# Side-chain recognition between a minibinder and an anti-anti-sigma factor

The target is an anti-anti-sigma factor from Gammaproteobacteria: MRPGQILVADHAGVYVIKMVGDVRLTLCISFDQFIDTMFSRDDFCDVMFDLSEAEAIDSTTLGLMAKIALQGREEKGITPVIFSNNDSINRLLQTMGFQEIFTIVSDLEAPVQPEQPLAMDATEEQQVKEKVIEAHKILMGLNQDNRETFRNLVKMLEER

The starting design is a 69-residue minibinder: MKKEDFYFLFFYIDLKDDTLVLEFYRINDGDKKRVYKVREKPKGDFDFKEYFLRLFKRLIRKYFPEFFR

The two are predicted to dock like this:
Amino acid sequence: MRPGQILVADHAGVYVIKMVGDVRLTLCISFDQFIDTMFSRDDFCDVMFDLSEAEAIDSTTLGLMAKIALQGREEKGITPVIFSNNDSINRLLQTMGFQEIFTIVSDLEAPVQPEQPLAMDATEEQQVKEKVIEAHKILMGLNQDNRETFRNLVKMLEER
Amino acid sequence: MKKEDFYFLFFYIDLKDDTLVLEFYRINDGDKKRVYKVREKPKGDFDFKEYFLRLFKRLIRKYFPEFFR
């Protein structure tokens, strides 16, 4: 399995975020920081996700993607695009309710190919835990089935 | 103030073989000490949330049975 990378680039305010390999744990802080940076740009106008080279994706990363979709809708009136040509990813996205907040497509012509990875700096485990909790709360907010699915997980993490 | 263990987890799909994995980390004050892992390869059509709940219950019953009291 390839080491996980989140590759980013923008072209004229359209951001492309590509997930490569085993996208887990050590990237969630950098990804969340990138979210803040992207939304702070005056020229930001759209964002799209390329999942075509992901070899693993976790629920925390999905929660942060949902954060982008919800913030993008609220602040910019956009609906981000997700490119996925993998049936298992597509089933995962649909199961989480992502078709309600993303446009999911089976092909994509991106304006730029991302090559710059987000940092995989060492991060304090408490910061990661807080981000895991935040991400799952975002997923819980999408619909009642997600809320019921993740409520005991979040309760466990908040109590310990 | 005492130092306490804390926890976080990842639920993910390994797209190489469609194996569902729940990893649970028990951390002792900034030291990643223990990883608990449960996994299952689904058969046929499956519901990711149903499998998450199945794996979560299996992991908790085995390693943290007090949580369900």
């Amino acid at each position: 399995m390839r080491p996980g990378q989140i590759l980013v680039a923008d072209h004229a305010g359209v951001y492309v975020i590509k997930m490569v390999g085993d996208v887990r744990l050590t990237l969630c802080i950098s990804f969340d920081q990138f979210i803040d940076t992207m939304f702070s740009r005056d020229d930001f106008c759209d964002v799209m996700f390329d999942l075509s080279e992901a070899e693993a994706i976790d629920s925390t990363t999905l929660g942060l993607m949902a954060k982008i979709a919800l913030q993008g809708r609220e602040e910019k009136g956009i609906t981000p695009v997700i490119f996925s040509n993998n049936d298992s990813i597509n089933r995962l996205l649909q199961t989480m309710g992502f078709q309600e907040i993303f446009t999911i497509v089976s092909d994509l012509e991106a304006p730029v190919q991302p090559e710059q990875p987000l940092a995989m700096d060492a991060t304090e485990e408490q910061q990661v835990k807080e981000k895991v909790i935040e991400a799952h709360k975002i997923l819980m907010g999408l619909n009642q089935d997600n809320r019921e699915t993740f409520r005991n997980l979040v309760k466990m993490l908040e109590e310990r | 103030m005492k130092k306490e263990d804390f926890y976080f987890l990842f639920f993910y799909i390994d797209l190489k073989d469609d194996t569902l994995v729940l990893e649970f980390y028990r951390i002792n004050d900034g030291d990643k000490k223990r990883v608990y892992k449960v996994r299952e390869k689904p058969k046929g059509d499956f519901d990711f949330k149903e499998y998450f709940l199945r794996l979560f219950k299996r992991l908790i019953r085995k390693y943290f049975p007090e949580f369900f009291r």

The binder's first strand pairs with the target backbone at E55, I57 and S59, near target R24, L25 and D58. Its helix lies against two helical stretches of the target, one bearing L92, T95 and M96, the other T149, F150, L153 and M156.

All structures and binding effects here are computed predictions, not experimental observations. Each variant is compared with the baseline, the best design so far, and mutations always refer to the binder.

## 1. D14M

With D14M, predicted affinity falls sharply. Binder D14 sits at the end of the first strand, against target M1. The methionine variant has no reliably modelled binding position, and that original contact does not explain so large a loss.

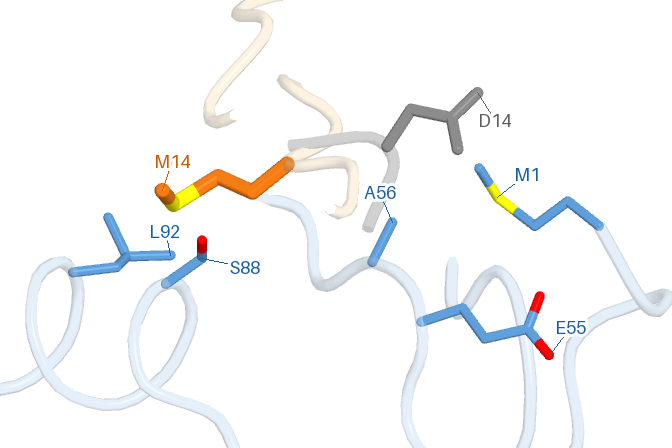
D14M, with the old side chain in gray, the new one in orange and target residues, including M1, E55 and A56, in blue. Each close-up shows one of several predicted models, with close polar atoms joined by dashes; the text counts only contacts that most of the models share.

## 2. F56I

F56I sends computed binding down steeply. From the binder's helix, F56 rests on target N152, L153 and M156, whereas isoleucine yields no convincing complex. A shorter, β-branched side chain probably cannot fill the space that the ring occupies.

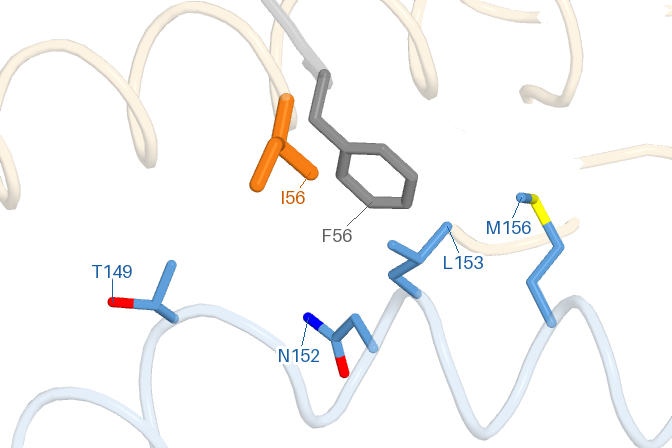
F56I beside target T149, N152, L153 and M156.

## 3. L15T

Predicted affinity is lower with L15T. In the loop after the binder's first strand, leucine touches target A54, E55 and I89. Threonine retains the backbone pairing with target E55, adds a hydrogen bond to that backbone, and exchanges target A54 for N86. The added polar interaction apparently does not repay the loss of nonpolar bulk.

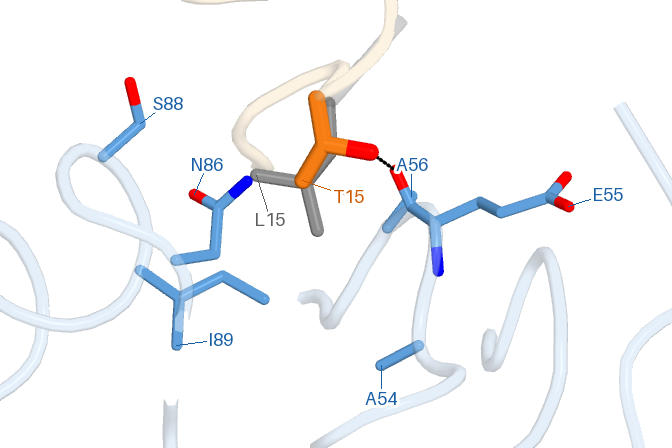
L15T among target A54, E55, N86 and I89.

## 4. K49T

K49T lowers predicted affinity. This lysine extends from the binder's helix along target T95, M96, N146 and T149, hydrogen-bonding to N146 and the T95 backbone and forming a salt bridge with D145. Threonine reaches only target E148 and T149, with a hydrogen bond to the latter. The site seems to reward a long side chain with a positive tip.

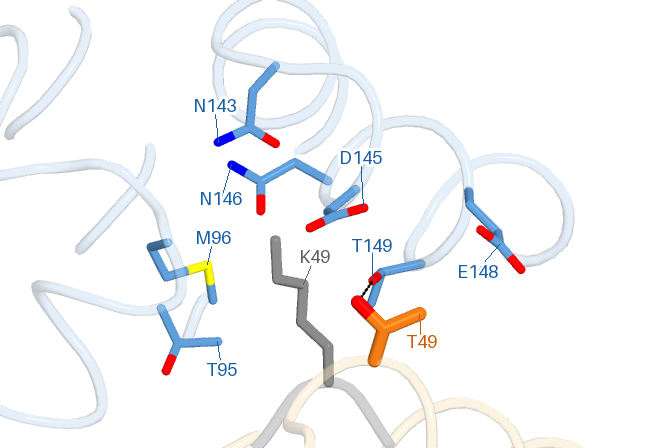
K49T with target T95, M96, D145, N146, E148 and T149.

## 5. L9F

L9F leaves predicted affinity about the same and is not kept. Leucine in the first strand touches target L153. Phenylalanine also reaches target M156 and L157, but binder F24 loses its contact with M156, so the larger ring may mostly redistribute the packing.

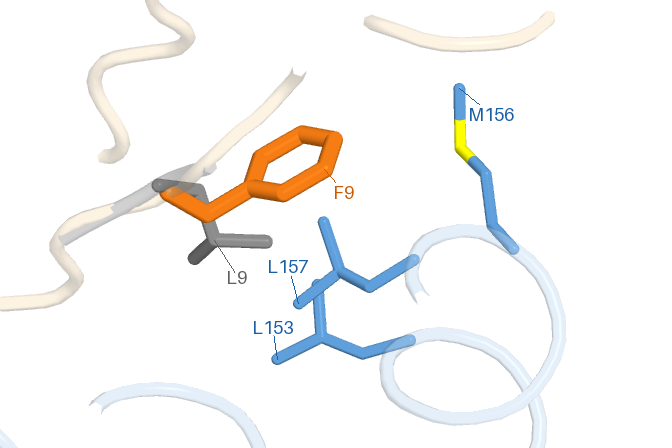
L9F near target L153, M156 and L157.

## 6. F6Y + K32L + F64I

Computed binding goes down with F6Y + K32L + F64I. In the first strand, tyrosine keeps target K129 but exchanges E125 and Q126 for R160. Binder position 32, in the third strand, only grazes the target with either side chain, and loop position 64 still meets target M156. Elsewhere, binder F8 loses target E125 and binder F56 loses target M156. The decline cannot be assigned to any one mutation.

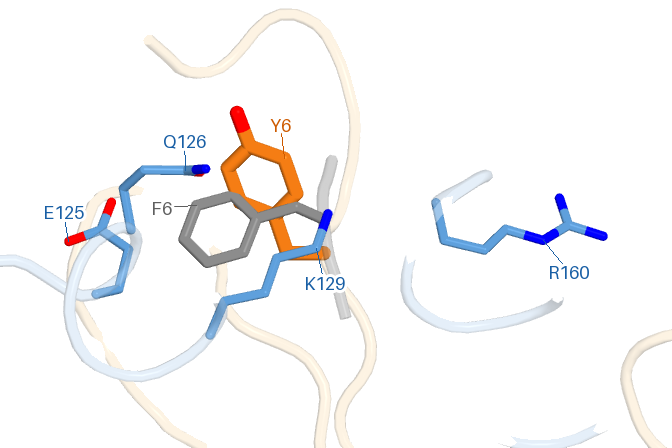
F6Y beside target E125, Q126, K129 and R160.

## 7. F6V

Predicted affinity rises with F6V, and this variant becomes the baseline. Valine keeps the contacts with target E125 and K129 while giving up Q126. Binder L15 gains target A56, binder F67 shifts from target N152 to R160, and binder F64 leaves target M156. A ring appears unnecessary against this polar surface, and valine's preference for strands may help.

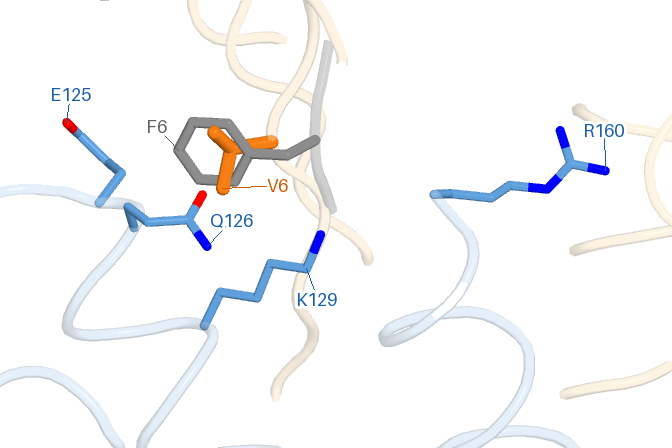
F6V beside target E125, Q126, K129 and R160.

## 8. F56W

Computed binding is essentially unchanged by F56W, so phenylalanine stays. Tryptophan holds target L153 and M156 but loses N152. Set beside the isoleucine result, this suggests that the helix position needs a broad aromatic side chain and gains nothing from a larger one.

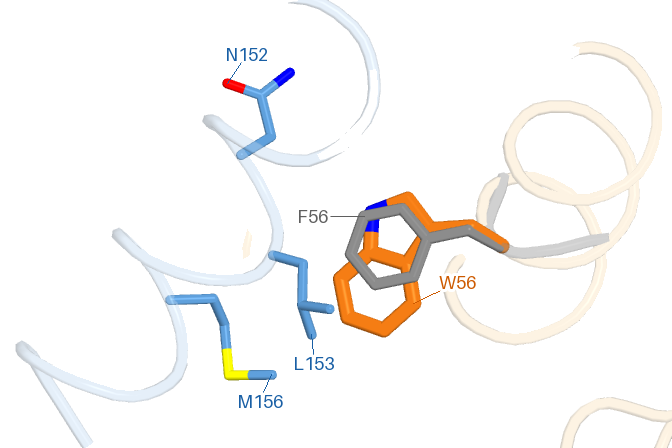
F56W against target N152, L153 and M156.

## 9. E23D

With E23D, predicted affinity falls. Either acid forms a salt bridge from the binder's second strand to target R24. Farther away, binder F8 loses target V128, and binder F64 and F67 rearrange around the target's C-terminal end. The shorter acid may make the bridge with poorer geometry, though the contacts do not establish this.

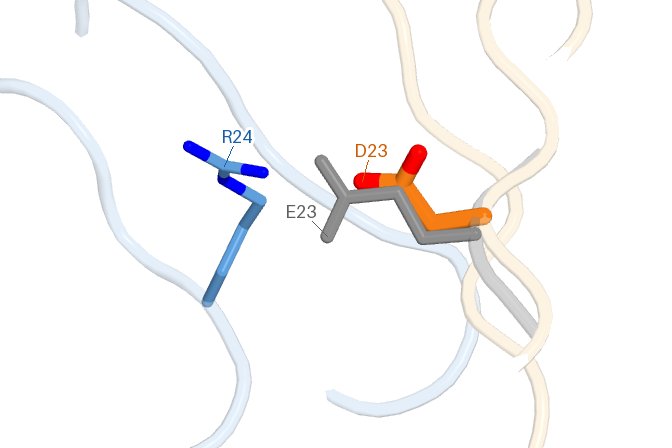
E23D next to target R24.

## 10. Y12K + D18P + L53V

Predicted affinity is far lower for Y12K + D18P + L53V. In the first strand, tyrosine's hydrogen bond to target R24 gives way to a lysine that pairs with target D22 but lies close to the positive R24. Proline removes the second strand's hydrogen bond to target S88, while valine in the helix preserves contact with target T149. Charge repulsion and lost hydrogen bonds are plausible causes, but their effects cannot be separated.

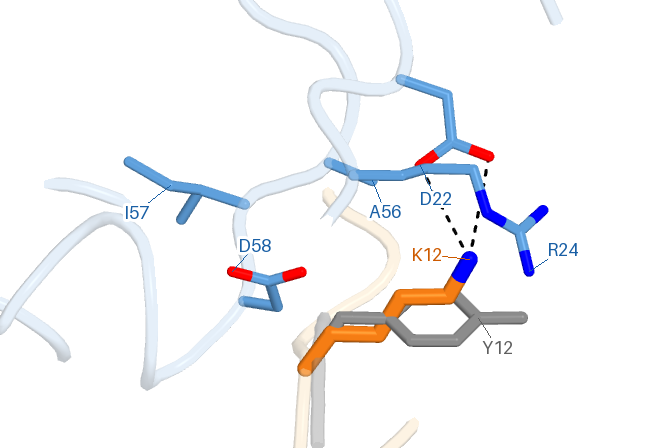
Y12K among target D22, R24 and D58.

## 11. L9N + F10M + F46M

L9N + F10M + F46M produces a large fall in predicted affinity. In the baseline, binder L9 and F10 touch target L153 and L25 respectively, and binder F46 brushes target R91 from a loop. The variant cannot be placed on the target with confidence. A polar asparagine facing leucine could be costly, although the methionines may also contribute.

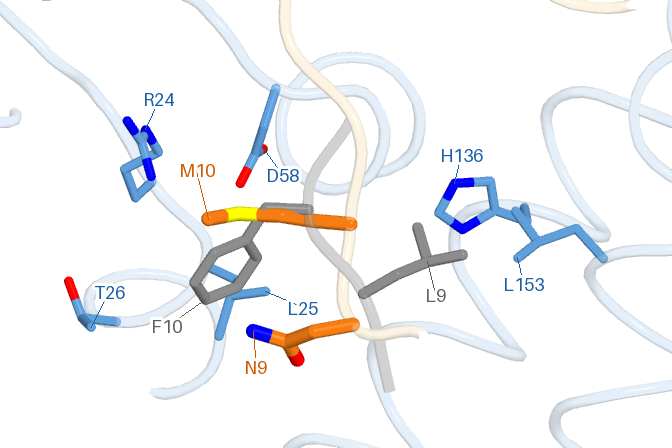
F10M and L9N with target R24, L25, D58 and L153.

## 12. F52M

Computed binding goes down sharply with F52M. The phenylalanine projects from the binder's helix onto target T149, F150 and L153, and no dependable complex is modelled after its replacement. Methionine is also hydrophobic, so the ring's flat, rigid shape probably matters here.

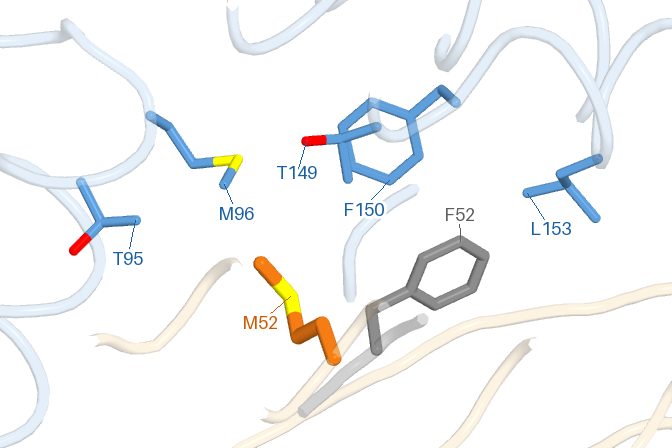
F52M facing target T149, F150 and L153.

## 13. I13F

I13F makes predicted affinity much lower. In the baseline, the backbone of binder I13 hydrogen-bonds to that of target I57. Phenylalanine touches target S88, but the backbone bond disappears, as does the bond from binder D18 to S88. The ring may pry the paired strands apart, and a new salt bridge from binder E66 to target R160 does not compensate.

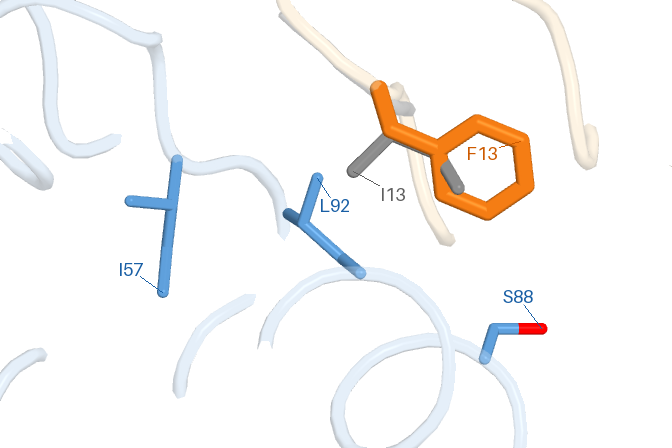
I13F near target I57, S88 and L92.

## 14. V6Y + Y12D + F52V

With V6Y + Y12D + F52V, predicted affinity falls steeply. The original side chains meet target E125 and K129, R24 and D58, and T149, F150 and L153, respectively. The variant has no trustworthy bound structure. Losing the ring at binder position 52 is a likely cause, given F52M, and an acid near target D58 may add to the cost, but neither is isolated here.

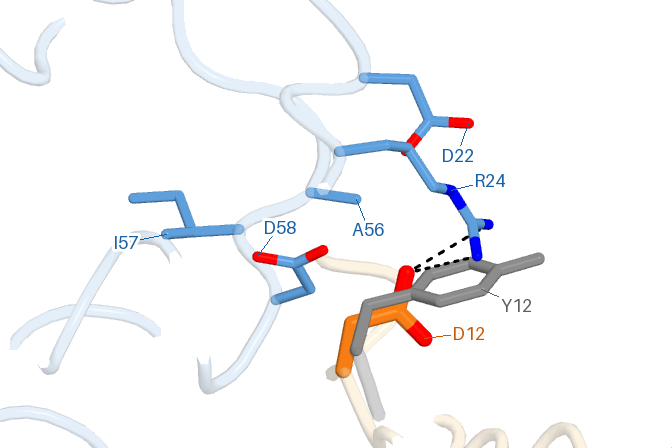
Y12D among target D22, R24 and D58.

## 15. F8M

Predicted affinity is lower with F8M. Methionine in the first strand keeps phenylalanine's contacts with target E125, V128 and K129 but loses L25. A new salt bridge between binder K16 and target E55 does not offset the change. The flexible side chain may fit this helical surface less snugly.

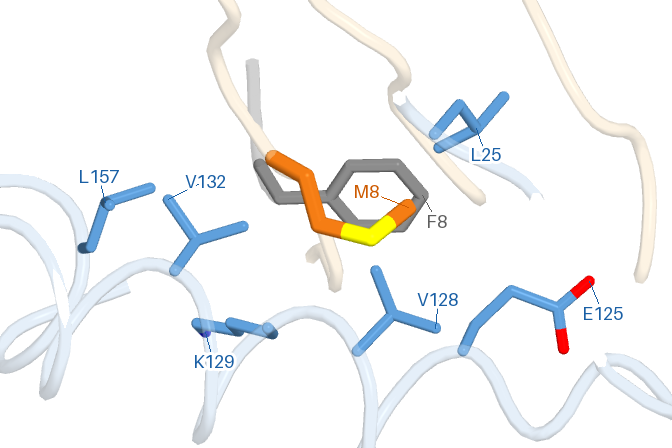
F8M with target L25, E125, V128 and K129.

## 16. Y12I

Y12I brings computed binding down. Isoleucine still touches target R24, but lacks tyrosine's hydrogen bond to it and its contact with target D58. Binder D14 also leaves target M1. Tyrosine's broad ring seems better suited to spanning the two charged side chains.

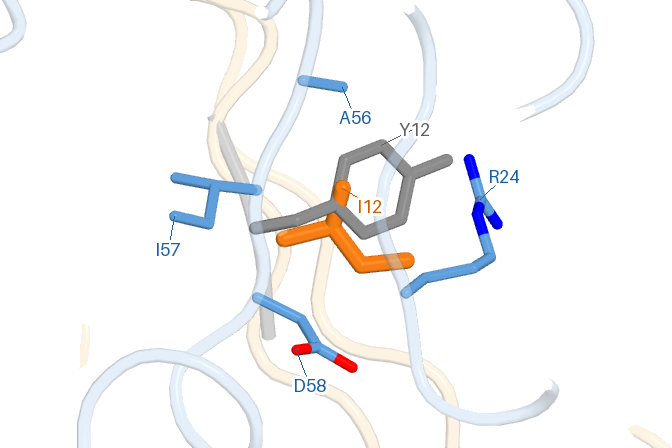
Y12I beside target R24, A56, I57 and D58.

## 17. F10D

F10D raises predicted affinity and joins F6V in the baseline. Where phenylalanine touches only target L25, aspartate keeps that contact and adds a salt bridge to target R24. This attraction appears to outweigh both the nearby negative charge of target D58 and the loss of binder Y12's hydrogen bond to R24. That hydrogen bond is therefore unlikely to be tyrosine's only contribution.

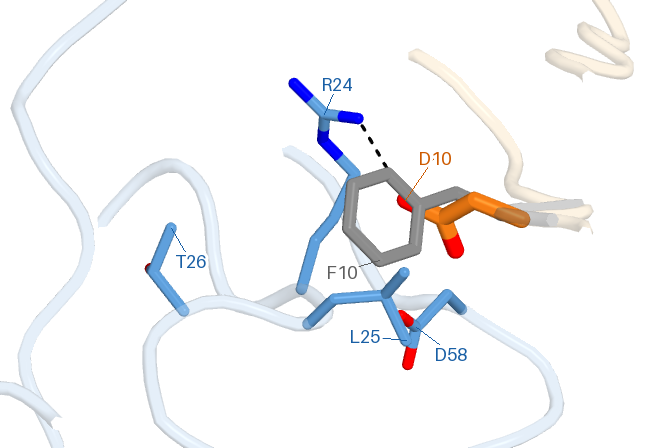
F10D among target R24, L25, T26 and D58.

## 18. F56W

On the baseline containing D10, F56W leaves predicted affinity roughly level and is not adopted. Tryptophan now touches only target M156, losing N152 and L153. The contacts do not explain why this costs so little, but an aromatic replacement is again tolerated.

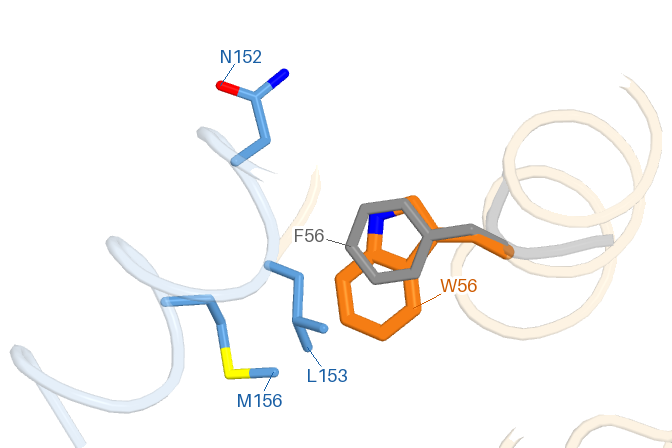
F56W beside target N152, L153 and M156.

## 19. F8L + K16V + G44P

Computed binding goes up with F8L + K16V + G44P, and all three are kept. Leucine retains target V128 and K129 while releasing L25 and E125. In a binder loop, valine settles against target E55, which lysine only skims. Binder position 44 makes no persistent target contact before or after, though proline may stiffen its loop.

Binder Y7 gains backbone hydrogen bonds with target K129 and R160, and binder F64 regains target M156, while binder V6, F24 and K49 lose some packing. No single mutation can be credited. Since both leucine and methionine at position 8 lose target L25, that contact alone does not decide the outcome.

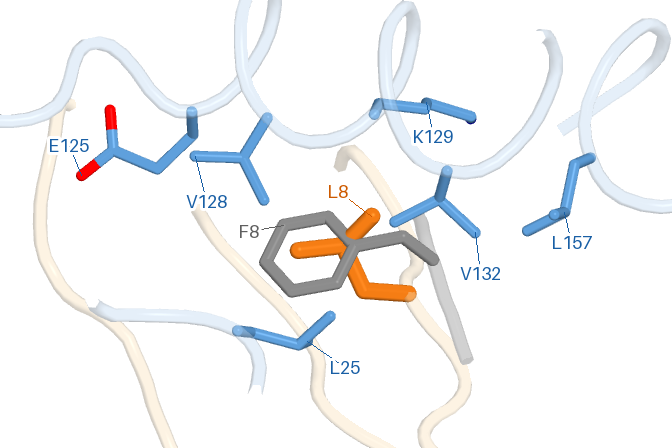
F8L with target L25, E125, V128 and K129.

## The resulting design

The best design carries F6V + F8L + F10D + K16V + G44P. Its predicted affinity is far higher than that of the starting design, and its interface is modelled with confidence.

Its sequence is: MKKEDVYLLDFYIDLVDDTLVLEFYRINDGDKKRVYKVREKPKPDFDFKEYFLRLFKRLIRKYFPEFFR

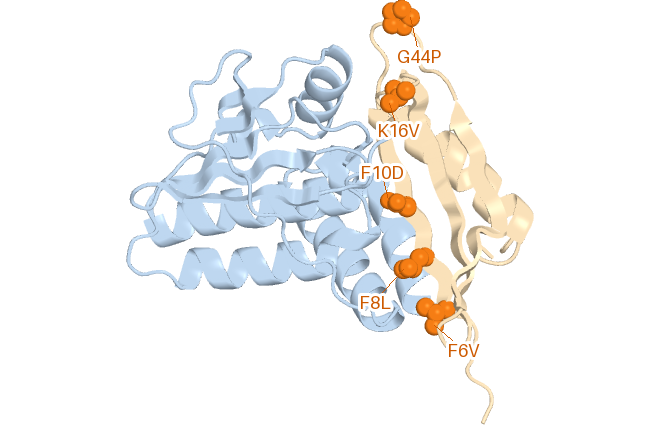
The whole final complex, with the target in pale blue, the binder in pale orange and the side chains that differ from the start as orange spheres.

## What this target asks of a binder

The predictions favor intact backbone pairing from binder F11, I13 and L15 to target S59, I57 and E55. Along this binder edge, they prefer isoleucine to a ring at 13, aspartate to methionine at 14, and leucine to threonine at 15. Around target R24, they favor aspartate at binder position 10, tyrosine at 12 and the full length of glutamate at 23.

On the binder's helix, the preferred arrangement is phenylalanine at 52 and an aromatic residue at 56, covering target F150, L153 and M156, with lysine at 49 reaching target D145 and N146. Early in the first strand, valine is favored at 6, and either leucine or phenylalanine serves at 9. Binder L8, V16 and P44 are supported only as a group.

The predictions argue most strongly against removing the rings at binder positions 52 and 56, crowding position 13, or putting methionine at 14. They also disfavor shortening the charged side chains at 23 and 49.